# Fitting a nanobody to the charged sheet of RaiA

A surface that mixes acids, bases and small hydrophobic groups poses an awkward chemical problem. Water already solvates its charges well, so a binder has to compensate for any it buries while finding enough nonpolar surface to hold. That was the task on ribosome-associated translation inhibitor RaiA from Actinomycetota, at a site made mostly of β-strands with a little helix and loop.

Target sequence: MDLVMKSRGTRITDHMRTTAARKLSRLERMEPRVLRLEVEILTERNPRLGGIKRVEGALETPRRTFRAKAQGDDVDSALDQLVEKLERQVRDHNTKRRTQLISGGGRLKSSKGGQEPAGSP

Starting nanobody (VHH): DVQLVESGGGLVQPGGSLRLSCAASGRDFSTRAMGWFRQAPGKEREFVVAISSKRDLYDAVSLEGRFTISRDNAKNTVYLQINSLRPEDTAVYYCASRRSEDEYGMSRAALYDYWGQGTLVTVSS

Residues are numbered sequentially along each chain, without an antibody numbering scheme. Every structure and outcome here came from computation, and none was measured at the bench. Each design was built on, and compared with, the best one so far, which I call the baseline.

## CDR3 on the sheet face

Following Ser100Pro and Gly105Met, the complex showed improved predicted binding, and this design became the baseline. The starting nanobody had no reliable docked arrangement. Now its Met105 lay against target Arg36, Glu38, Ala58 and Glu60, and made a backbone hydrogen bond to Glu38. Methionine is flexible and uncharged, which plausibly suited the aliphatic stems of those charged residues. Binder Pro100 made no lasting contact, though it may have stiffened CDR3. The two mutations came together, so neither could take the credit alone.

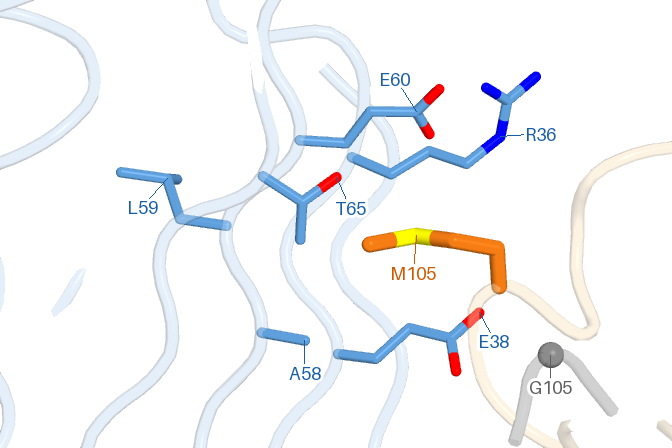
Gly105Met near target Arg36, Glu38, Ala58 and Glu60, with the old side chain in gray, the new one in orange and target residues in blue. The close-ups each come from a single predicted structure, whose polar contacts are dashed; the discussion ignores those that don't recur across predictions.

## CDR2 at the strand edge, with CDR3 alongside

When Leu57Pro and Tyr58Leu were engineered into the binder, the target was predicted to find it a far looser partner, and the baseline stayed. Binder Leu57 had made a backbone-to-backbone hydrogen bond with target Ser7, while Tyr58 rested on target Val4 and Lys6 and hydrogen-bonded to the lysine. The variant had no convincing placement. Proline lacks an amide hydrogen and fits strand pairing poorly, and leucine has neither tyrosine's ring nor its hydroxyl, so either could have been responsible.

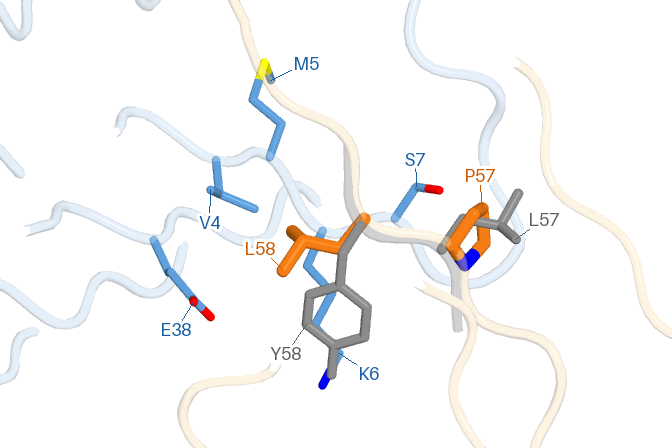
Leu57Pro and Tyr58Leu overlaid on the baseline pose, near target Val4, Met5, Lys6 and Ser7.

Swapping in Asp59Glu and Tyr104Phe gave a much stronger predicted binder, and both were carried forward. Like the aspartate, binder Glu59 paired its backbone with target Met5 and formed a salt bridge with Arg17 in the helix. It also reached target Ile12, presumably thanks to its extra methylene. Binder Phe104 sat against target Ala58 and Arg67 just as the tyrosine had. The visible change was therefore at 59, although losing the hydroxyl at 104 may also have helped.

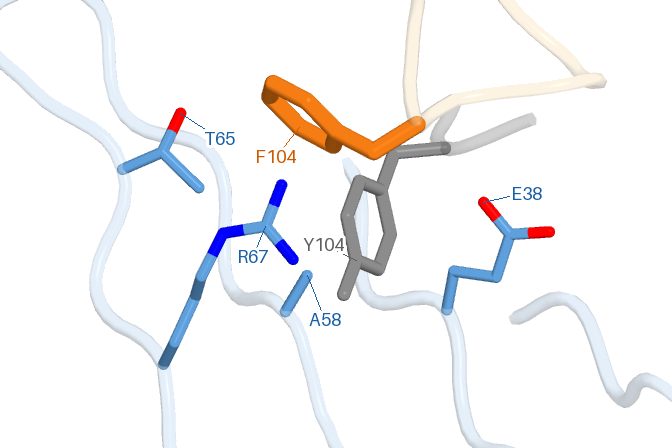
Tyr104Phe beside target Ala58, Thr65 and Arg67.

Following Tyr58Lys and Phe104Tyr, modelled binding was severely impaired, and neither was kept. The binder no longer docked convincingly. Tyrosine at 104 had already been compatible with a docked complex, which made position 58 the likelier cause. A lysine there would have replaced the ring lying on target Val4 and Lys6 with a positive charge next to that same target lysine.

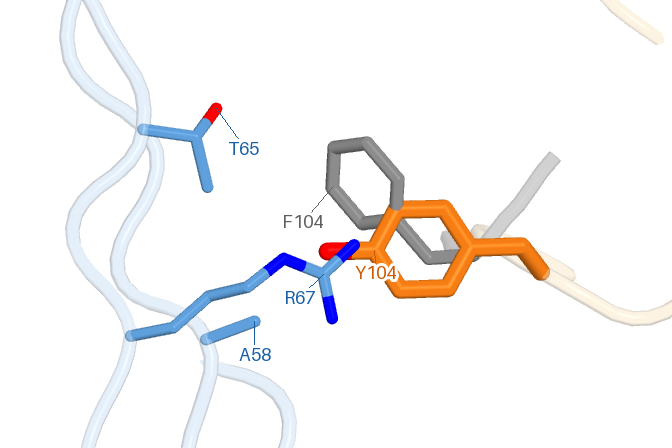
Phe104Tyr overlaid on the baseline pose, near target Ala58, Thr65 and Arg67.

With Leu57Met alone, the target was expected to find the binder a looser partner, so leucine stayed. The backbone hydrogen bond to target Ser7 disappeared, and Met57 only grazed Met5, Lys6 and Ser7. CDR3 was affected too: binder Phe104 lost target Arg67, and binder Met105 lost target Arg36 and Ala58. A new hydrogen bond from binder Ser107 to target Glu38 did not make up for this. The binder seemed to have shifted as a whole, though the contacts did not reveal why methionine would cause that.

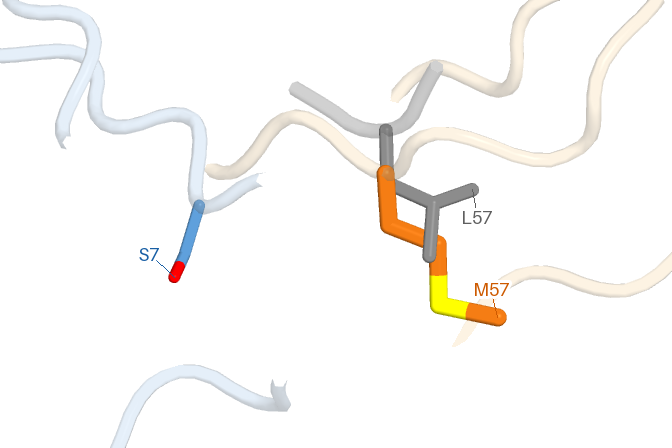
Leu57Met beside target Ser7.

## The charges facing CDR3 and CDR2

Swapping in Phe104Glu produced a stronger binder in the prediction, and it became the baseline. The ring's packing against target Ala58 and Arg67 gave way to a salt bridge with Arg67, and binder Ser107 gained a hydrogen bond to target Glu38. Since this was a lone mutation, the gain belonged to it. Apparently, pairing with the arginine's charge was worth more than laying a ring against it.

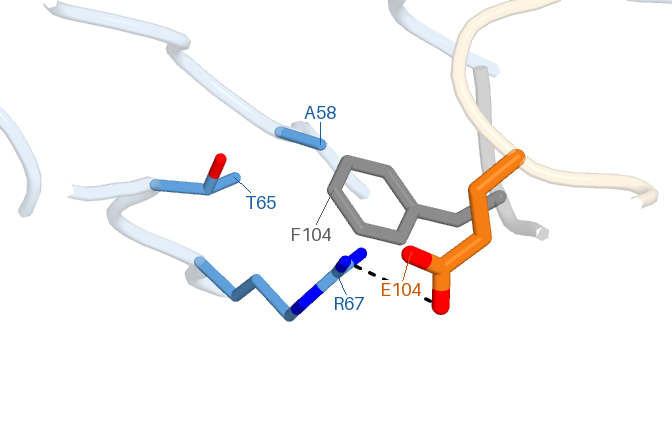
Phe104Glu with target Ala58, Thr65 and Arg67.

Following Met105Arg, the complex showed badly impaired predicted binding, and methionine was retained. Target Glu38 and Glu60 might look like an invitation to an arginine, but the new side chain ended up near the like charge of target Arg67. The methionine's packing was gone, as were the backbone hydrogen bonds from binder Met106 and Ser107 to target Glu38. This suggested that Met105 also helped seat the neighbouring stretch of loop.

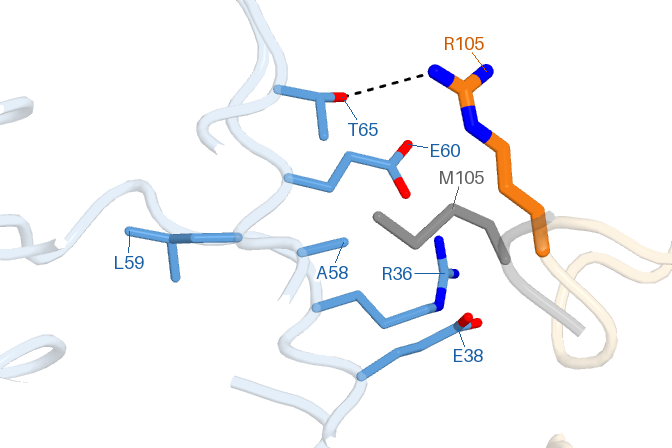
Met105Arg among target Arg36, Glu38, Ala58, Glu60 and Thr65.

Once Lys54Arg and Glu59Lys were built in, the target was predicted to find the binder a much looser partner, and both were dropped. No dependable complex emerged. Binder Lys54 had made no persistent contact, and arginine preserved its charge. Glu59, in contrast, had engaged target Met5, Ile12 and Arg17. Turning its salt bridge with Arg17 into a repulsion was the more plausible cause, although the pair did not isolate it.

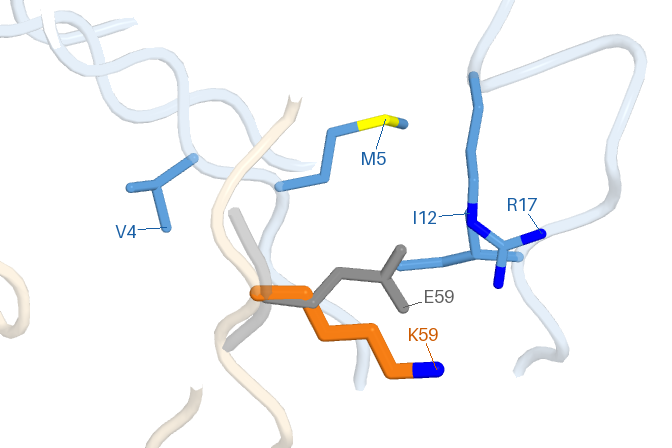
Glu59Lys overlaid on the baseline pose, near target Val4, Met5, Ile12 and Arg17.

## The helix contact and the Arg36–Glu60 patch

Swapping in Leu57Val and Glu59Met left a far weaker predicted binder, so the baseline held. The backbone pairing survived, from binder Val57 to target Ser7 and from binder Met59 to target Met5. What vanished was the salt bridge to target Arg17 and the packing on Ile12. Main-chain bonds alone appeared insufficient, and a hydrophobic side chain did not automatically pick up the isoleucine. Valine may have added a cost of its own.

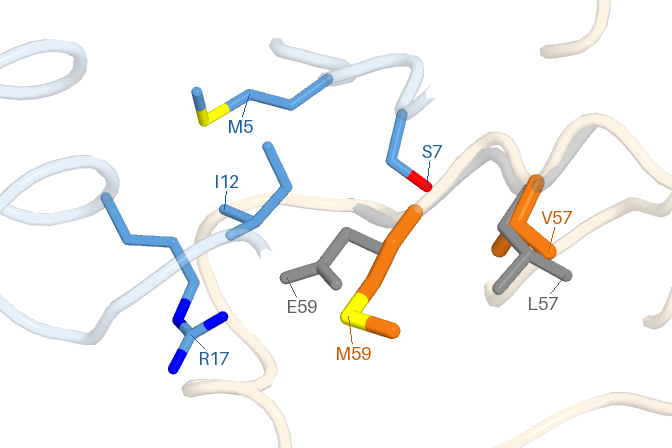
Leu57Val and Glu59Met with target Met5, Ser7, Ile12 and Arg17.

Following Glu59Asp and Met105Gly, computed binding fell sharply, and these reversions were discarded. Binder Asp59 still bonded to target Met5 and Arg17 but no longer reached Ile12. Gly105, with no side chain to spread over the sheet, only brushed target Glu38, and binder Ser107 lost its backbone hydrogen bond to that residue. Both loops had given up packing at once.

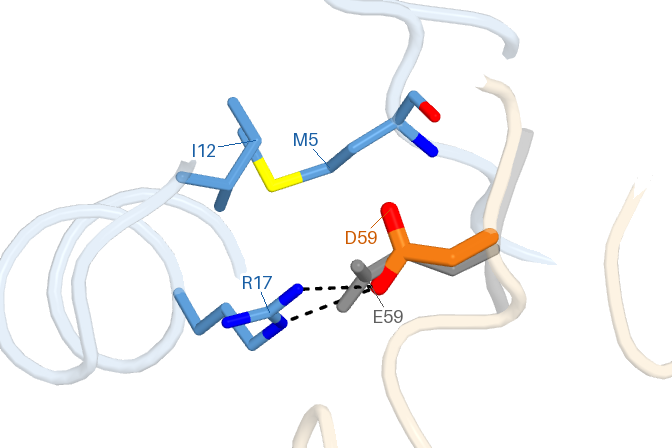
Glu59Asp near target Met5, Ile12 and Arg17.

With Leu57Tyr and Arg108Lys engineered in, the target was expected to find the binder an essentially unchanged partner, and the baseline remained. Binder Tyr57 kept the backbone bond to target Ser7, so a large side chain could fit there. Like the arginine before it, binder Lys108 packed against target Arg36 and formed a salt bridge with Glu60. It also avoided the close like-charge approach to Arg36, but the pair brought no net benefit.

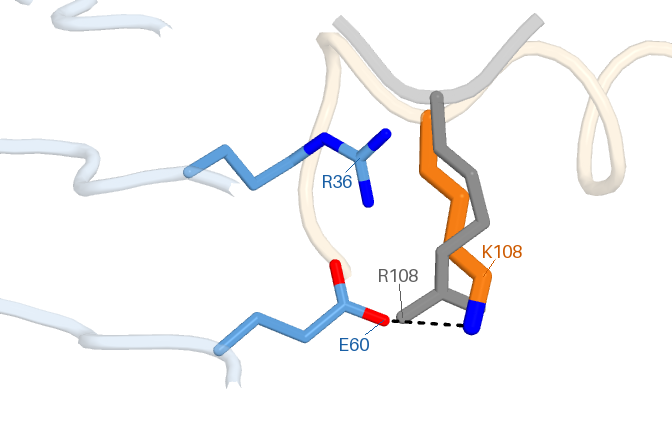
Arg108Lys with target Arg36 and Glu60.

Swapping in Glu59Asp and Pro100Ser gave a weaker modelled binder, which was set aside. Binder Asp59 again kept its bonds to target Met5 and Arg17 while losing Ile12. Neither proline nor serine at 100 touched the target consistently, so any effect there was probably indirect. The drop was smaller than when Glu59Asp came with Met105Gly, suggesting that the methionine mattered more than the proline.

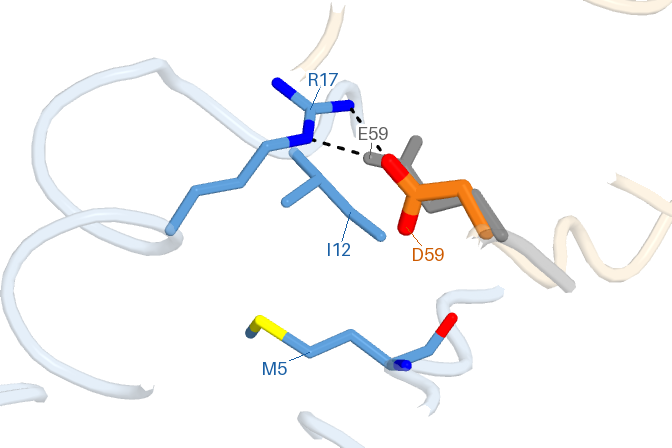
Glu59Asp alongside target Met5, Ile12 and Arg17.

## Around Glu38 and the Lys6–Arg8 edge

Following Leu57Ile and Met105Gly, predicted binding was greatly impaired, and the baseline was kept. Binder Ile57 preserved the backbone bond to target Ser7. Gly105, however, made only glancing contact with target Arg36 and Glu38, and binder Met106 and Ser107 lost their backbone bonds to Glu38. A new salt bridge between binder Glu103 and target Lys6 did not compensate. Isoleucine could not be cleared, but the pattern resembled the earlier losses of Met105.

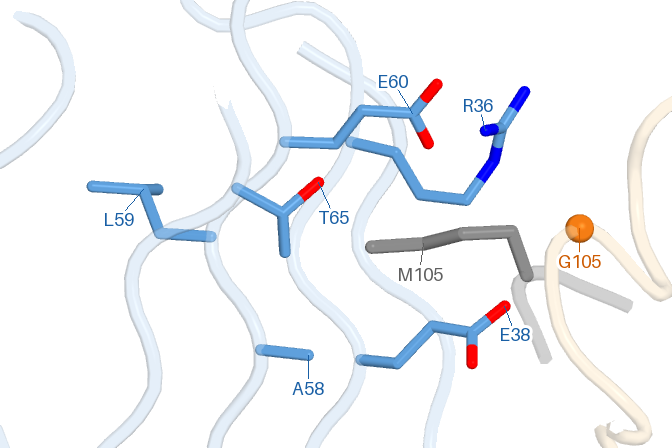
Met105Gly facing target Arg36, Glu38, Ala58 and Glu60.

When Leu57Asp and Ser107His were introduced, the target was predicted to find the binder a far looser partner, and neither went forward. The model offered no trustworthy docking. Binder Ser107 had hydrogen-bonded to target Arg36 and Glu38, also engaging Glu38 through its backbone, and histidine may have been too bulky for that spot. Aspartate, a poor strand former, could equally have upset the pairing with target Ser7.

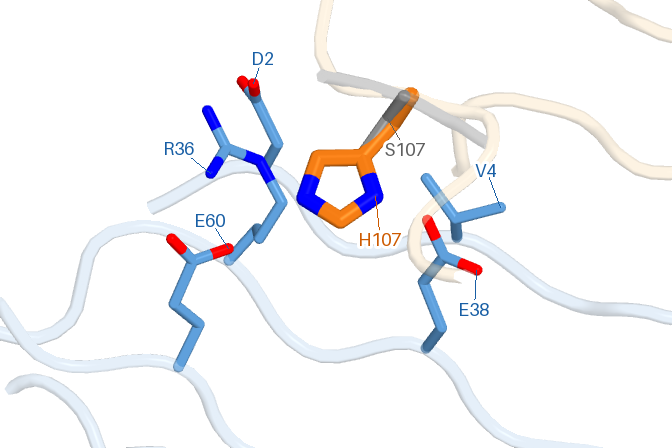
Ser107His overlaid on the baseline pose, near target Asp2, Val4, Arg36, Glu38 and Glu60.

Swapping in Asp56Leu made a much weaker predicted binder, so aspartate stayed. Binder Asp56 had both packed against target Lys6 and Arg8 and formed salt bridges with them. Leucine, which is similar in shape, kept the packing but could offer no charge. That made this a fairly clean indication that the electrostatic pairing was what counted.

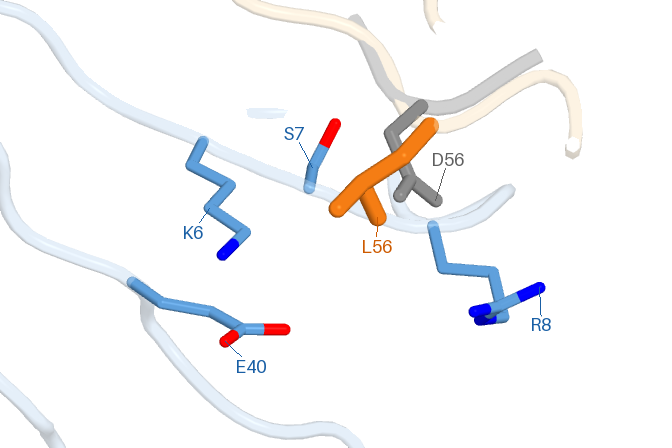
Asp56Leu with target Lys6, Ser7, Arg8 and Glu40.

## The whole interface

The best design overall was the one that introduced Phe104Glu. It differed from the start by Asp59Glu, Ser100Pro, Tyr104Glu and Gly105Met, with far better predicted binding and a confidently modelled interface.

Final sequence: DVQLVESGGGLVQPGGSLRLSCAASGRDFSTRAMGWFRQAPGKEREFVVAISSKRDLYEAVSLEGRFTISRDNAKNTVYLQINSLRPEDTAVYYCASRRPEDEEMMSRAALYDYWGQGTLVTVSS

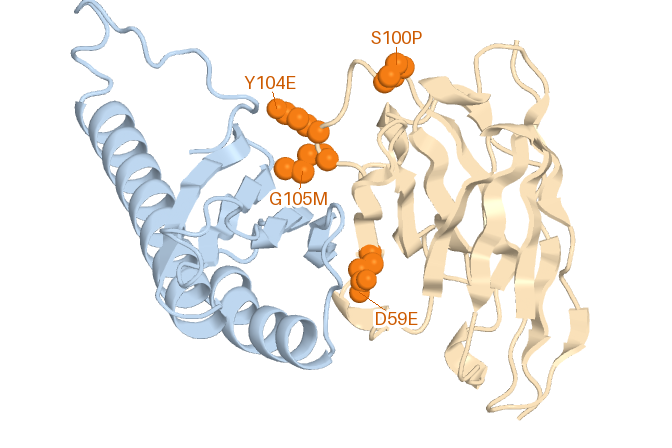
The final complex, with the target in pale blue, the binder in pale orange and side chains that differ from the start as orange spheres.

The predictions favored a binder that paired with the target's N-terminal strand, through the backbones of binder residues 57, 59 and 61 to target Ser7, Met5 and Leu3. Binder Tyr58 and framework Phe47 covered target Val4, while framework Val61 packed against target Leu3, Met5 and Arg17. Position 57 accommodated leucine or, alongside Arg108Lys, tyrosine, but methionine hurt.

They also favored acids facing the target's bases: binder Asp56 at Lys6 and Arg8, Glu104 at Arg67, and Glu59 at Arg17, where its length reached Ile12 too. On the sheet face, the preferred arrangement was an uncharged methionine at 105, the backbones of 106 and 107 bonded to target Glu38, a small polar serine at 107, and arginine or lysine at 108 for target Glu60.

The clearest things to avoid were removing the acid at 56 and putting a positive charge at 105. On the evidence of paired mutations, the predictions also disfavored glycine at 105, a neutral or basic residue at 59, losing the ring at 58, proline or aspartate at 57, and histidine at 107.